Scientist: The target is a DUF7768 domain-containing protein: MAEFKHRALGLNQKNKVIFIAMSKHLFYFRRHAVKYVLEKGYSPISQFGIFDYFVTDTVDRNTVVIANNNLIRVSDEMWVFGPISDGVLAEIELVKEWEKPIKYFKITREKDIQEVEEVKNKEDLEFESLDLKKAFFKLN

The starting nanobody, numbered sequentially along its chain, is: EVQLVESGGGQVETGGSLRLSCQASGSLLSIYITAWFRQRPGKEREFVATILNINGRTTYGSSVKGRFTISRDNAKSTVYLQMNSLKPEDTAVYYCYAILFQDSSWGQGTQVTVSS

Predicted structure:
């Protein structure tokens, strides 16, 4: 078998596709989440990078929702970053109905550097409201 | 933003029934999750029931399971809470809550009072 010399041809391995779920209130963190997924060796889908303010302001809401759901459907896993918001809770339930793996990550801050740490115990999950926490534990 | 209007509250005696309605200003098809919460006097708001849009799966709080039923009618853009075998501890303001893509909304609440 001839050895490929072109760099792009050697960079053709398959890896998992990860849908990044995070609160709109964490918009500032969206690029850090993408970086984290890439550094773990996976391919990220970032809804904030695809459905930005212009798209969500000018395209029919149902059309955007259908597209977002299809991006979730083609992903292998969902990784949830930061406190769980209402929108993230809805996406978690969708992913569970499609029987896809979910991982949860908390965002911590040390000396002005934000870090990501996987949450292994559901009791350590953070929520944007007590009502969302109550709903999550009844649904999961 | 979707607007939610609850109705159907009122006074009823112990053992009675009421049906609450939550009408959405738009199509229920754009809503991922609809839930009922309640707030009893002097207490934190508590979970009552949910219905998932994708498959209609329902979940109930332990204190109401077997007595309350959540359902939906997409043609009327309405979610219902059928409350049977009511008890004085069911006295509360009942709130409808809907989660959509990147948005959510609470109704203004409807009072349910269960007398002894």
């Amino acid at each position: 078998m001839a050895e490929f010399k072109h760099r792009a041809l050697g960079l053709n391995q398959k890896n998992k596709v990860i849908f990044i779920a995070m609160s709109k209130h964490l918009f500032y963190f969206r690029r850090h989440a993408v970086k984290y997924v890439l550094e773990k060796g996976y391919s990220p889908i970032s809804q904030f990078g695809i459905f930005d303010y212009f798209v969500t302001d000018t395209v029919d809401r149902n059309t955007v929702v259908i597209a977002n759901n299809n991006l979730i459907r083609v992903s292998d896993e969902m990784w949830v970053f930061g406190p769980i918001s209402d929108g993230v809770l809805a996406e978690i339930e969708l992913v569970k109905e499609w029987e896809k793996p979910i991982k949860y990550f908390k965002i911590t801050r040390e000396k002005d550097i934000q870090e990501v740490e996987e949450v292994k115990n559901k009791e350590d999950l953070e929520f944007e409201s007590l009502d969302l926490k109550k709903a999550f534990f009844k649904l999961n | 933003e979707v607007q939610l209007v609850e109705s159907g509250g009122g006074q009823v005696e112990t053992g009675g029934s009421l049906r609450l309605s939550c009408q959405a200003s738009g199509s229920l098809l754009s809503i991922y999750i609809t839930a009922w919460f309640r707030q009893r006097p002097g207490k934190e708001r508590e979970f009552v029931a949910t219905i998932l849009n994708i498959n209609g799966r329902t979940t109930y709080g332990s204190s109401v399971k077997g007595r309350f039923t959540i359902s939906r009618d997409n043609a009327k853009s309405t979610v219902y809470l059928q409350m049977n075998s009511l008890k004085p501890e069911d006295t509360a303001v009942y709130y409808c809550y809907a989660i959509l893509f990147q948005d959510s909304s609470w109704g203004q609440g409807t009072q349910v009072t269960v007398s002894s």

All structures and outcomes here are computed, not measured.

The first round makes L29D and R57K in the binder. Is predicted binding stronger or weaker?

Colleague: Stronger, so this becomes the reference, the design that the next round builds on. Position 29, in CDR1, has no steady target contact either way. In CDR2, R57 forms salt bridges with target E93 and E97 that K57 loses, while binder I33 gains packing against target L89. These contacts don't readily explain the improvement.

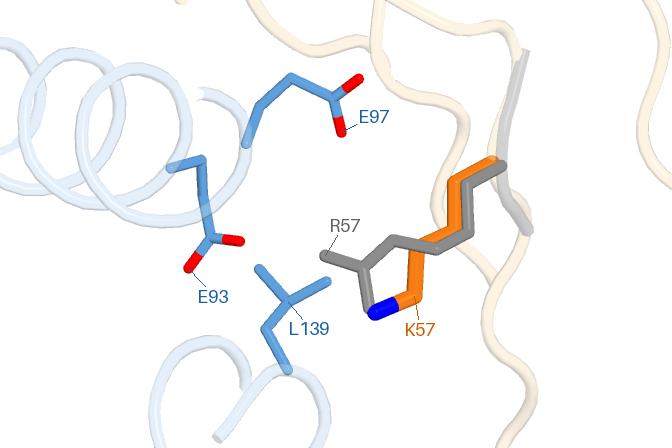
R57K near target E93, E97 and L139, with the old side chain gray, the new one orange and target residues blue. Only one of the repeated predictions is pictured each time, with dashes for its possible hydrogen bonds; the text counts only contacts that most of the models share.

Scientist: Do I33T and S104V reduce predicted binding?

Colleague: Yes, sharply, and the variant has no reliable placement. In the reference, I33 of CDR1 rests against target L89 and A90, and S104 of CDR3 hydrogen-bonds to target D86. Threonine offers less nonpolar surface and valine has no hydroxyl, so either could hurt.

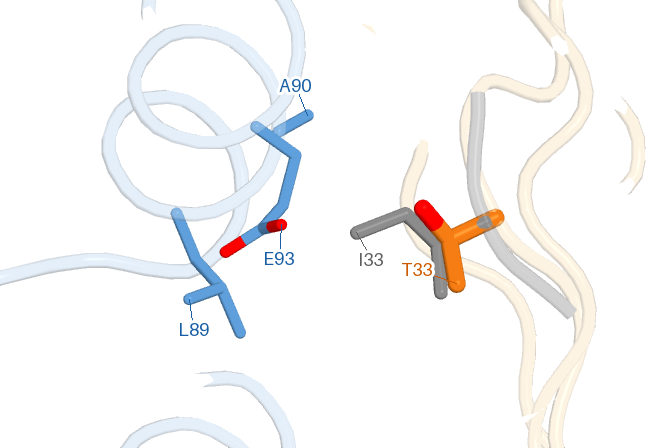
I33T overlaid on the reference pose, with target L89, A90 and E93.

Scientist: How does L100Y with S104N stack up against the reference?

Colleague: Far behind in predicted binding, with an uncertain pose. L100, in CDR3, only grazes target R61, while S104 lies against target D86. Both replacements are larger and may crowd the loop.

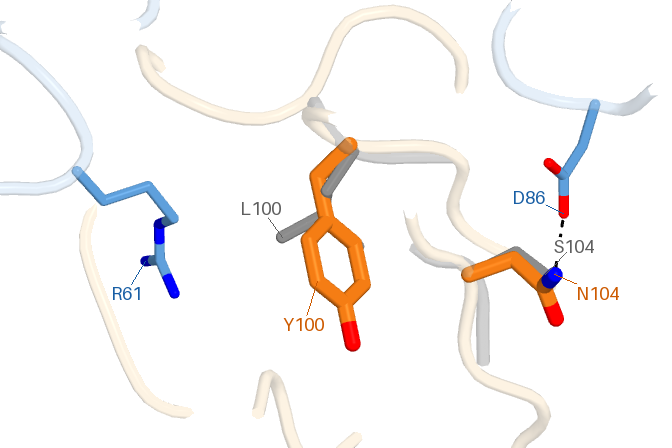
S104N and L100Y with target R61 and D86.

Scientist: True or false: S104G would outperform the reference.

Colleague: True, it is predicted to bind better and becomes the reference. G104 gives up serine's packing but hydrogen-bonds to target D86 through its backbone. Binder Y97 gains a hydrogen bond to that aspartate, Q102 meets target F48, and D103 forms a salt bridge with target K24, though I33 leaves target L89. Removing the side chain may let CDR3 settle more favorably.

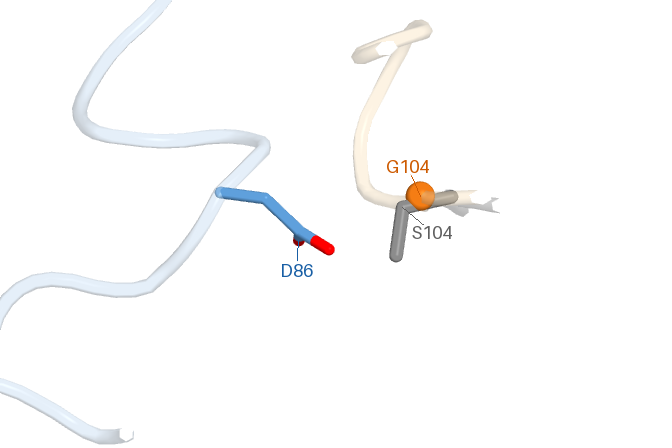
S104G with target D86.

Scientist: Which way does affinity move with Y32L, I33R, I54L and Q102T?

Colleague: Steeply downward in the prediction, leaving no dependable pose. Y32, I33 and I54 normally cover a largely nonpolar helical surface including target V65, A90 and L94, while Q102 hydrogen-bonds to target K24 and Q47. Losing a ring or burying a charge could be costly, but no mutation is isolated.

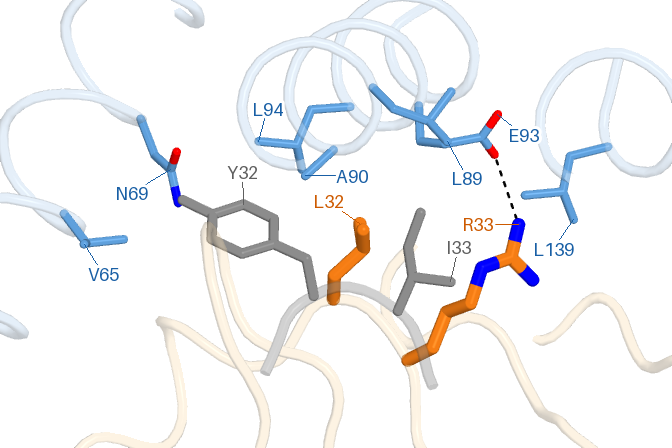
Y32L and I33R with target V65, N69, A90, E93 and their neighbors.

Scientist: Stronger or weaker with S30T and Y32F?

Colleague: Much weaker, by prediction. Either residue at binder position 30 just brushes target N62. F32 keeps tyrosine's packing against target V65 and A90 but loses both packing and a hydrogen bond with target N69. That suggests the hydroxyl matters, although S30T may contribute.

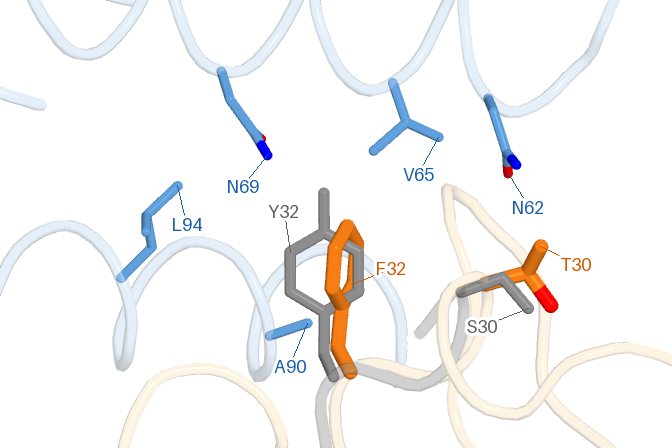
Y32F and S30T with target N62, V65, N69 and A90.

Scientist: Do Q102G and D103N reduce binding?

Colleague: Yes, predicted binding falls heavily, and the new contacts are uncertain. Glycine removes the CDR3 side chain that reaches target Q47 and F48, and asparagine removes the charge that pairs with target K24. Either loss might matter.

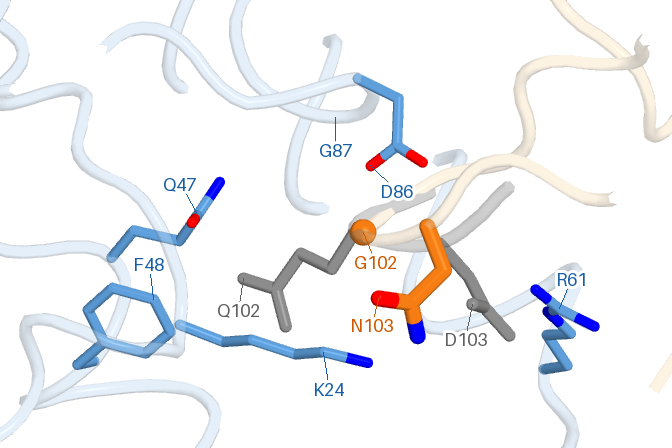
Q102G and D103N overlaid on the reference pose, near target K24, Q47 and F48.

Scientist: How does a variant with Y32F, I33Y, Y97V and F101W compare?

Colleague: It is predicted to trail badly and cannot be placed reliably. It lacks the hydroxyls that link Y32 to target N69 and Y97 to target D86. It also adds bulk at I33, beside target A90, and at F101, which lies against target V64, V65 and N68. Lost bonds and crowding are both plausible.

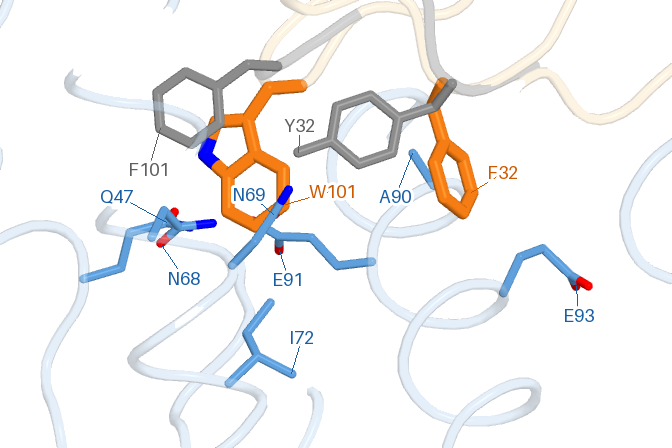
F101W and Y32F overlaid on the reference pose, near target Q47, N68, N69 and A90.

Scientist: True or false: Y32F with I54L would beat the reference.

Colleague: False, it is expected to bind far worse, with no trustworthy pose. I54, in CDR2, contacts target L94 and E97, and leucine keeps its nonpolar character. Y32F keeps recurring in poor variants, which casts suspicion on the missing hydroxyl without isolating it.

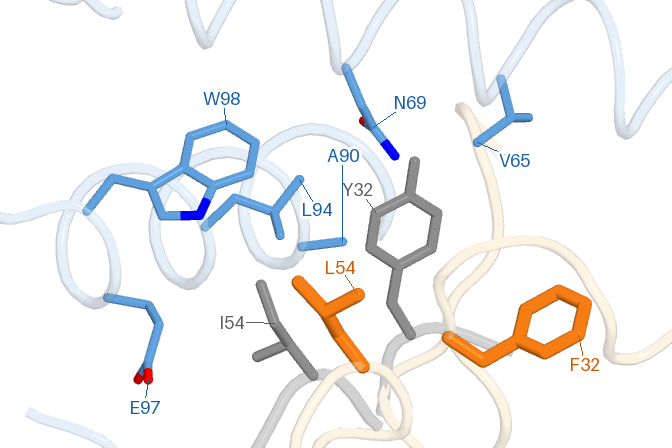
Y32F and I54L with target V65, N69, L94 and E97.

Scientist: Where does affinity go with I33N alone?

Colleague: Far down, as modelled. Isoleucine packs against target A90 and E93. Asparagine's contacts are unresolved, but a polar amide is probably a poor substitute for that hydrocarbon surface.

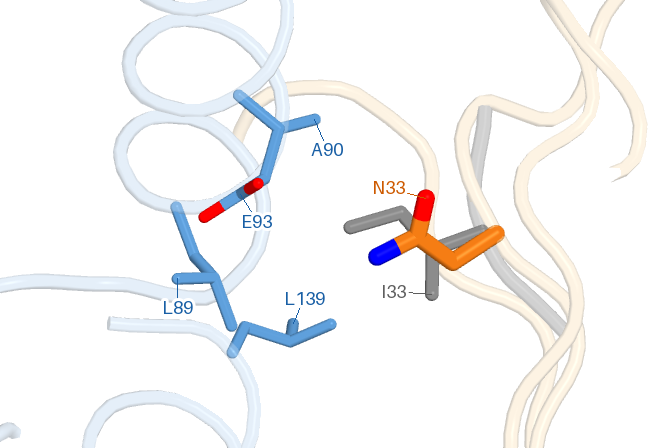
I33N overlaid on the reference pose, with target L89, A90, E93 and L139.

Scientist: Stronger or weaker with Y97F, I99L, D103T and G104M?

Colleague: Predicted binding is far weaker, and the placement is unclear. Binder Y97, I99 and G104 all converge on target D86, while D103 pairs with target K24. Removing a hydroxyl and a charge while adding bulk at 104 may disrupt how CDR3 fits there.

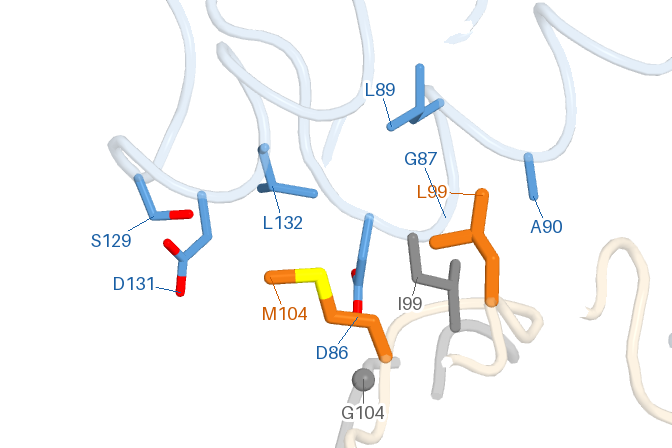
I99L and G104M with target D86, A90, L132 and their neighbors.

Scientist: Do T50G, I54L, G56N and L100G reduce binding?

Colleague: No, they increase predicted binding, and all four enter the reference. G50 loses a faint contact with target L139, L54 keeps target L94 and E97, position 56 still has no steady contact, and G100 remains a glancing one. Elsewhere, binder L52 gains packing and K57 a salt bridge with target E97, and I99 reaches target A90. In exchange, N55 loses packing against target E97, and Q102 and D103 lose their bonds to target K24. The glycines may let the loops reseat, but the credit belongs to the set.

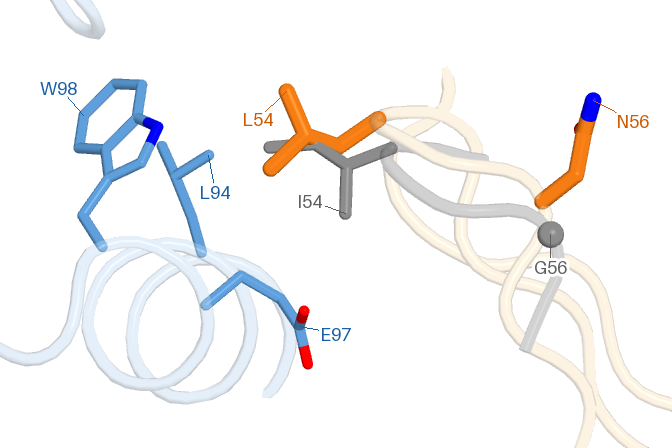
I54L and G56N with target L94, E97 and W98.

Scientist: How do L52F, N55K, K57R and Q102G together measure up?

Colleague: Far behind, in the prediction. F52 adds target L94 and R57 adds a salt bridge to target E93. However, K55 loses asparagine's hydrogen bond to target E97, G102 loses target Q47 and F48, and binder L54, Y97 and I99 each shed packing. Extra positive charge beside the glutamates apparently cannot compensate.

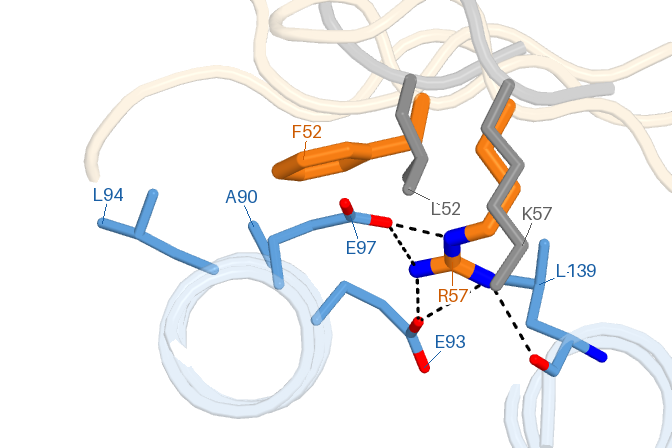
L52F and K57R with target E93, L94, E97 and L139.

Scientist: True or false: K57N with D103N would outperform the reference.

Colleague: False, computed binding is much poorer, with no settled pose. N57 cannot keep lysine's salt bridge to target E97. D103 now only skims the target, around K24 and D86, but its charge may still matter.

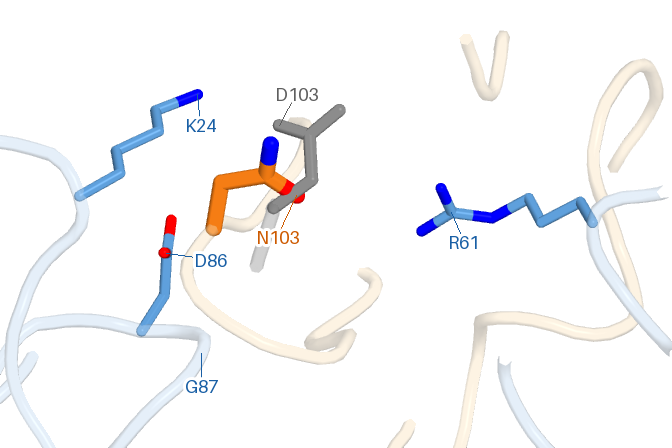
D103N overlaid on the reference pose, with target K24, R61, D86 and G87.

Scientist: Which direction does affinity take with K57R and G104S?

Colleague: Downward, by prediction. Both restore starting residues. R57 bridges to target E93 as well as E97, and S104 adds hydrogen bonding and packing with target D86. Meanwhile, binder I99 loses packing against target A90, as does T59 against target K138. The added polar contacts may come at the expense of fit.

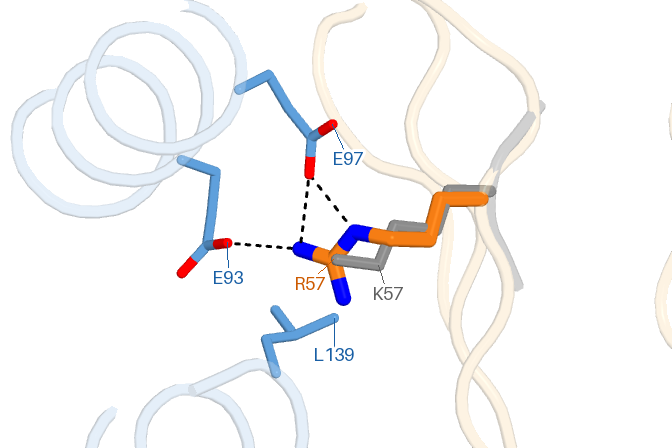
K57R with target E93, E97 and L139.

Scientist: Stronger or weaker with I99W and F101Y?

Colleague: Far weaker in the model, with no dependable placement. I99 fits against target D86 and A90, while F101 nestles among target Q47, F51, V64, V65 and N68. Tryptophan may be too large, and tyrosine may bury a hydroxyl without a partner.

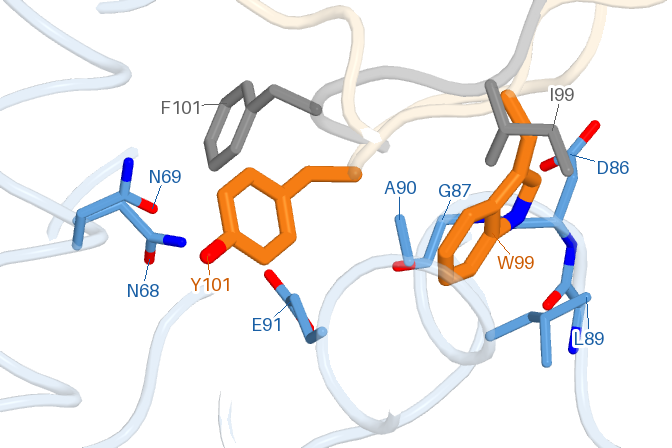
F101Y and I99W overlaid on the reference pose, near target N68, N69, D86 and A90.

Scientist: Do L52M and N55Q reduce binding?

Colleague: Yes, predicted binding drops. M52 keeps target E93 but trades E97 for L139. Q55 hydrogen-bonds to the backbone of target E93 and merely packs against E97, which binder L54 no longer contacts. CDR2's hold on that glutamate seems to loosen.

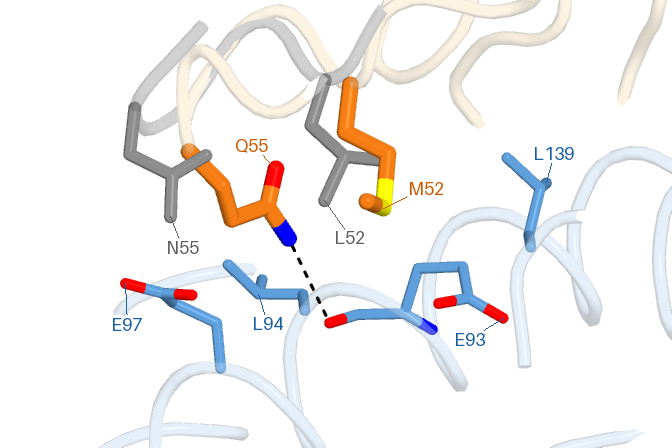
L52M and N55Q with target E93, L94, E97 and L139.

Scientist: Which design is best overall?

Colleague: The one carrying L29D, T50G, I54L, G56N, R57K, L100G and S104G. Its interface is confidently modelled, and it is predicted to bind far better than the start: EVQLVESGGGQVETGGSLRLSCQASGSLDSIYITAWFRQRPGKEREFVAGILNLNNKTTYGSSVKGRFTISRDNAKSTVYLQMNSLKPEDTAVYYCYAIGFQDGSWGQGTQVTVSS

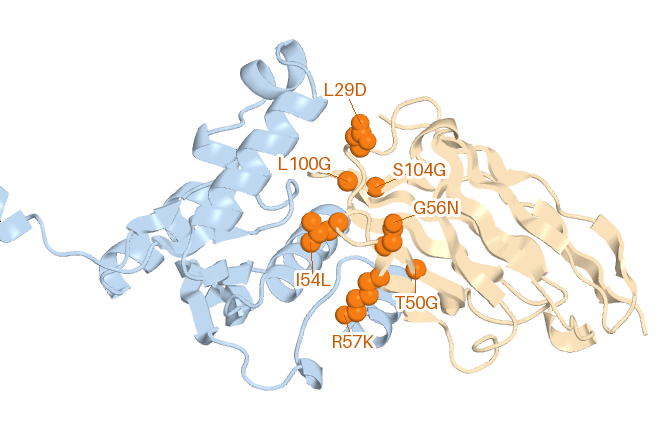
The final complex, with the target pale blue, the binder pale orange and side chains that differ from the start as orange spheres.

Scientist: What does this target want from a binder?

Colleague: The predictions favor close nonpolar packing on its helices, supported by well-placed polar groups. In CDR1, that means tyrosine at 32, hydrogen-bonded to target N69, and isoleucine at 33 against target L89 and E93. In CDR2, they favor aliphatic residues at 52 and 54, with N55 and K57 engaging target E97. In CDR3, they favor I99 against target D86 and A90, F101 by target F51 and V65, Q102 at target Q47 and F48, and glycine at 104 beside target D86. Framework residues F37, E44, R45, F47 and W106 meet the target helix spanning D131 to K138, though no round tests them.

The predictions argue against a polar residue at 33, losing the hydroxyl at 32, trimming Q102, neutralizing D103 or enlarging positions 99 to 101 and 104. Only S104G and I33N are tested alone, so the other preferences are inferred from combined mutations.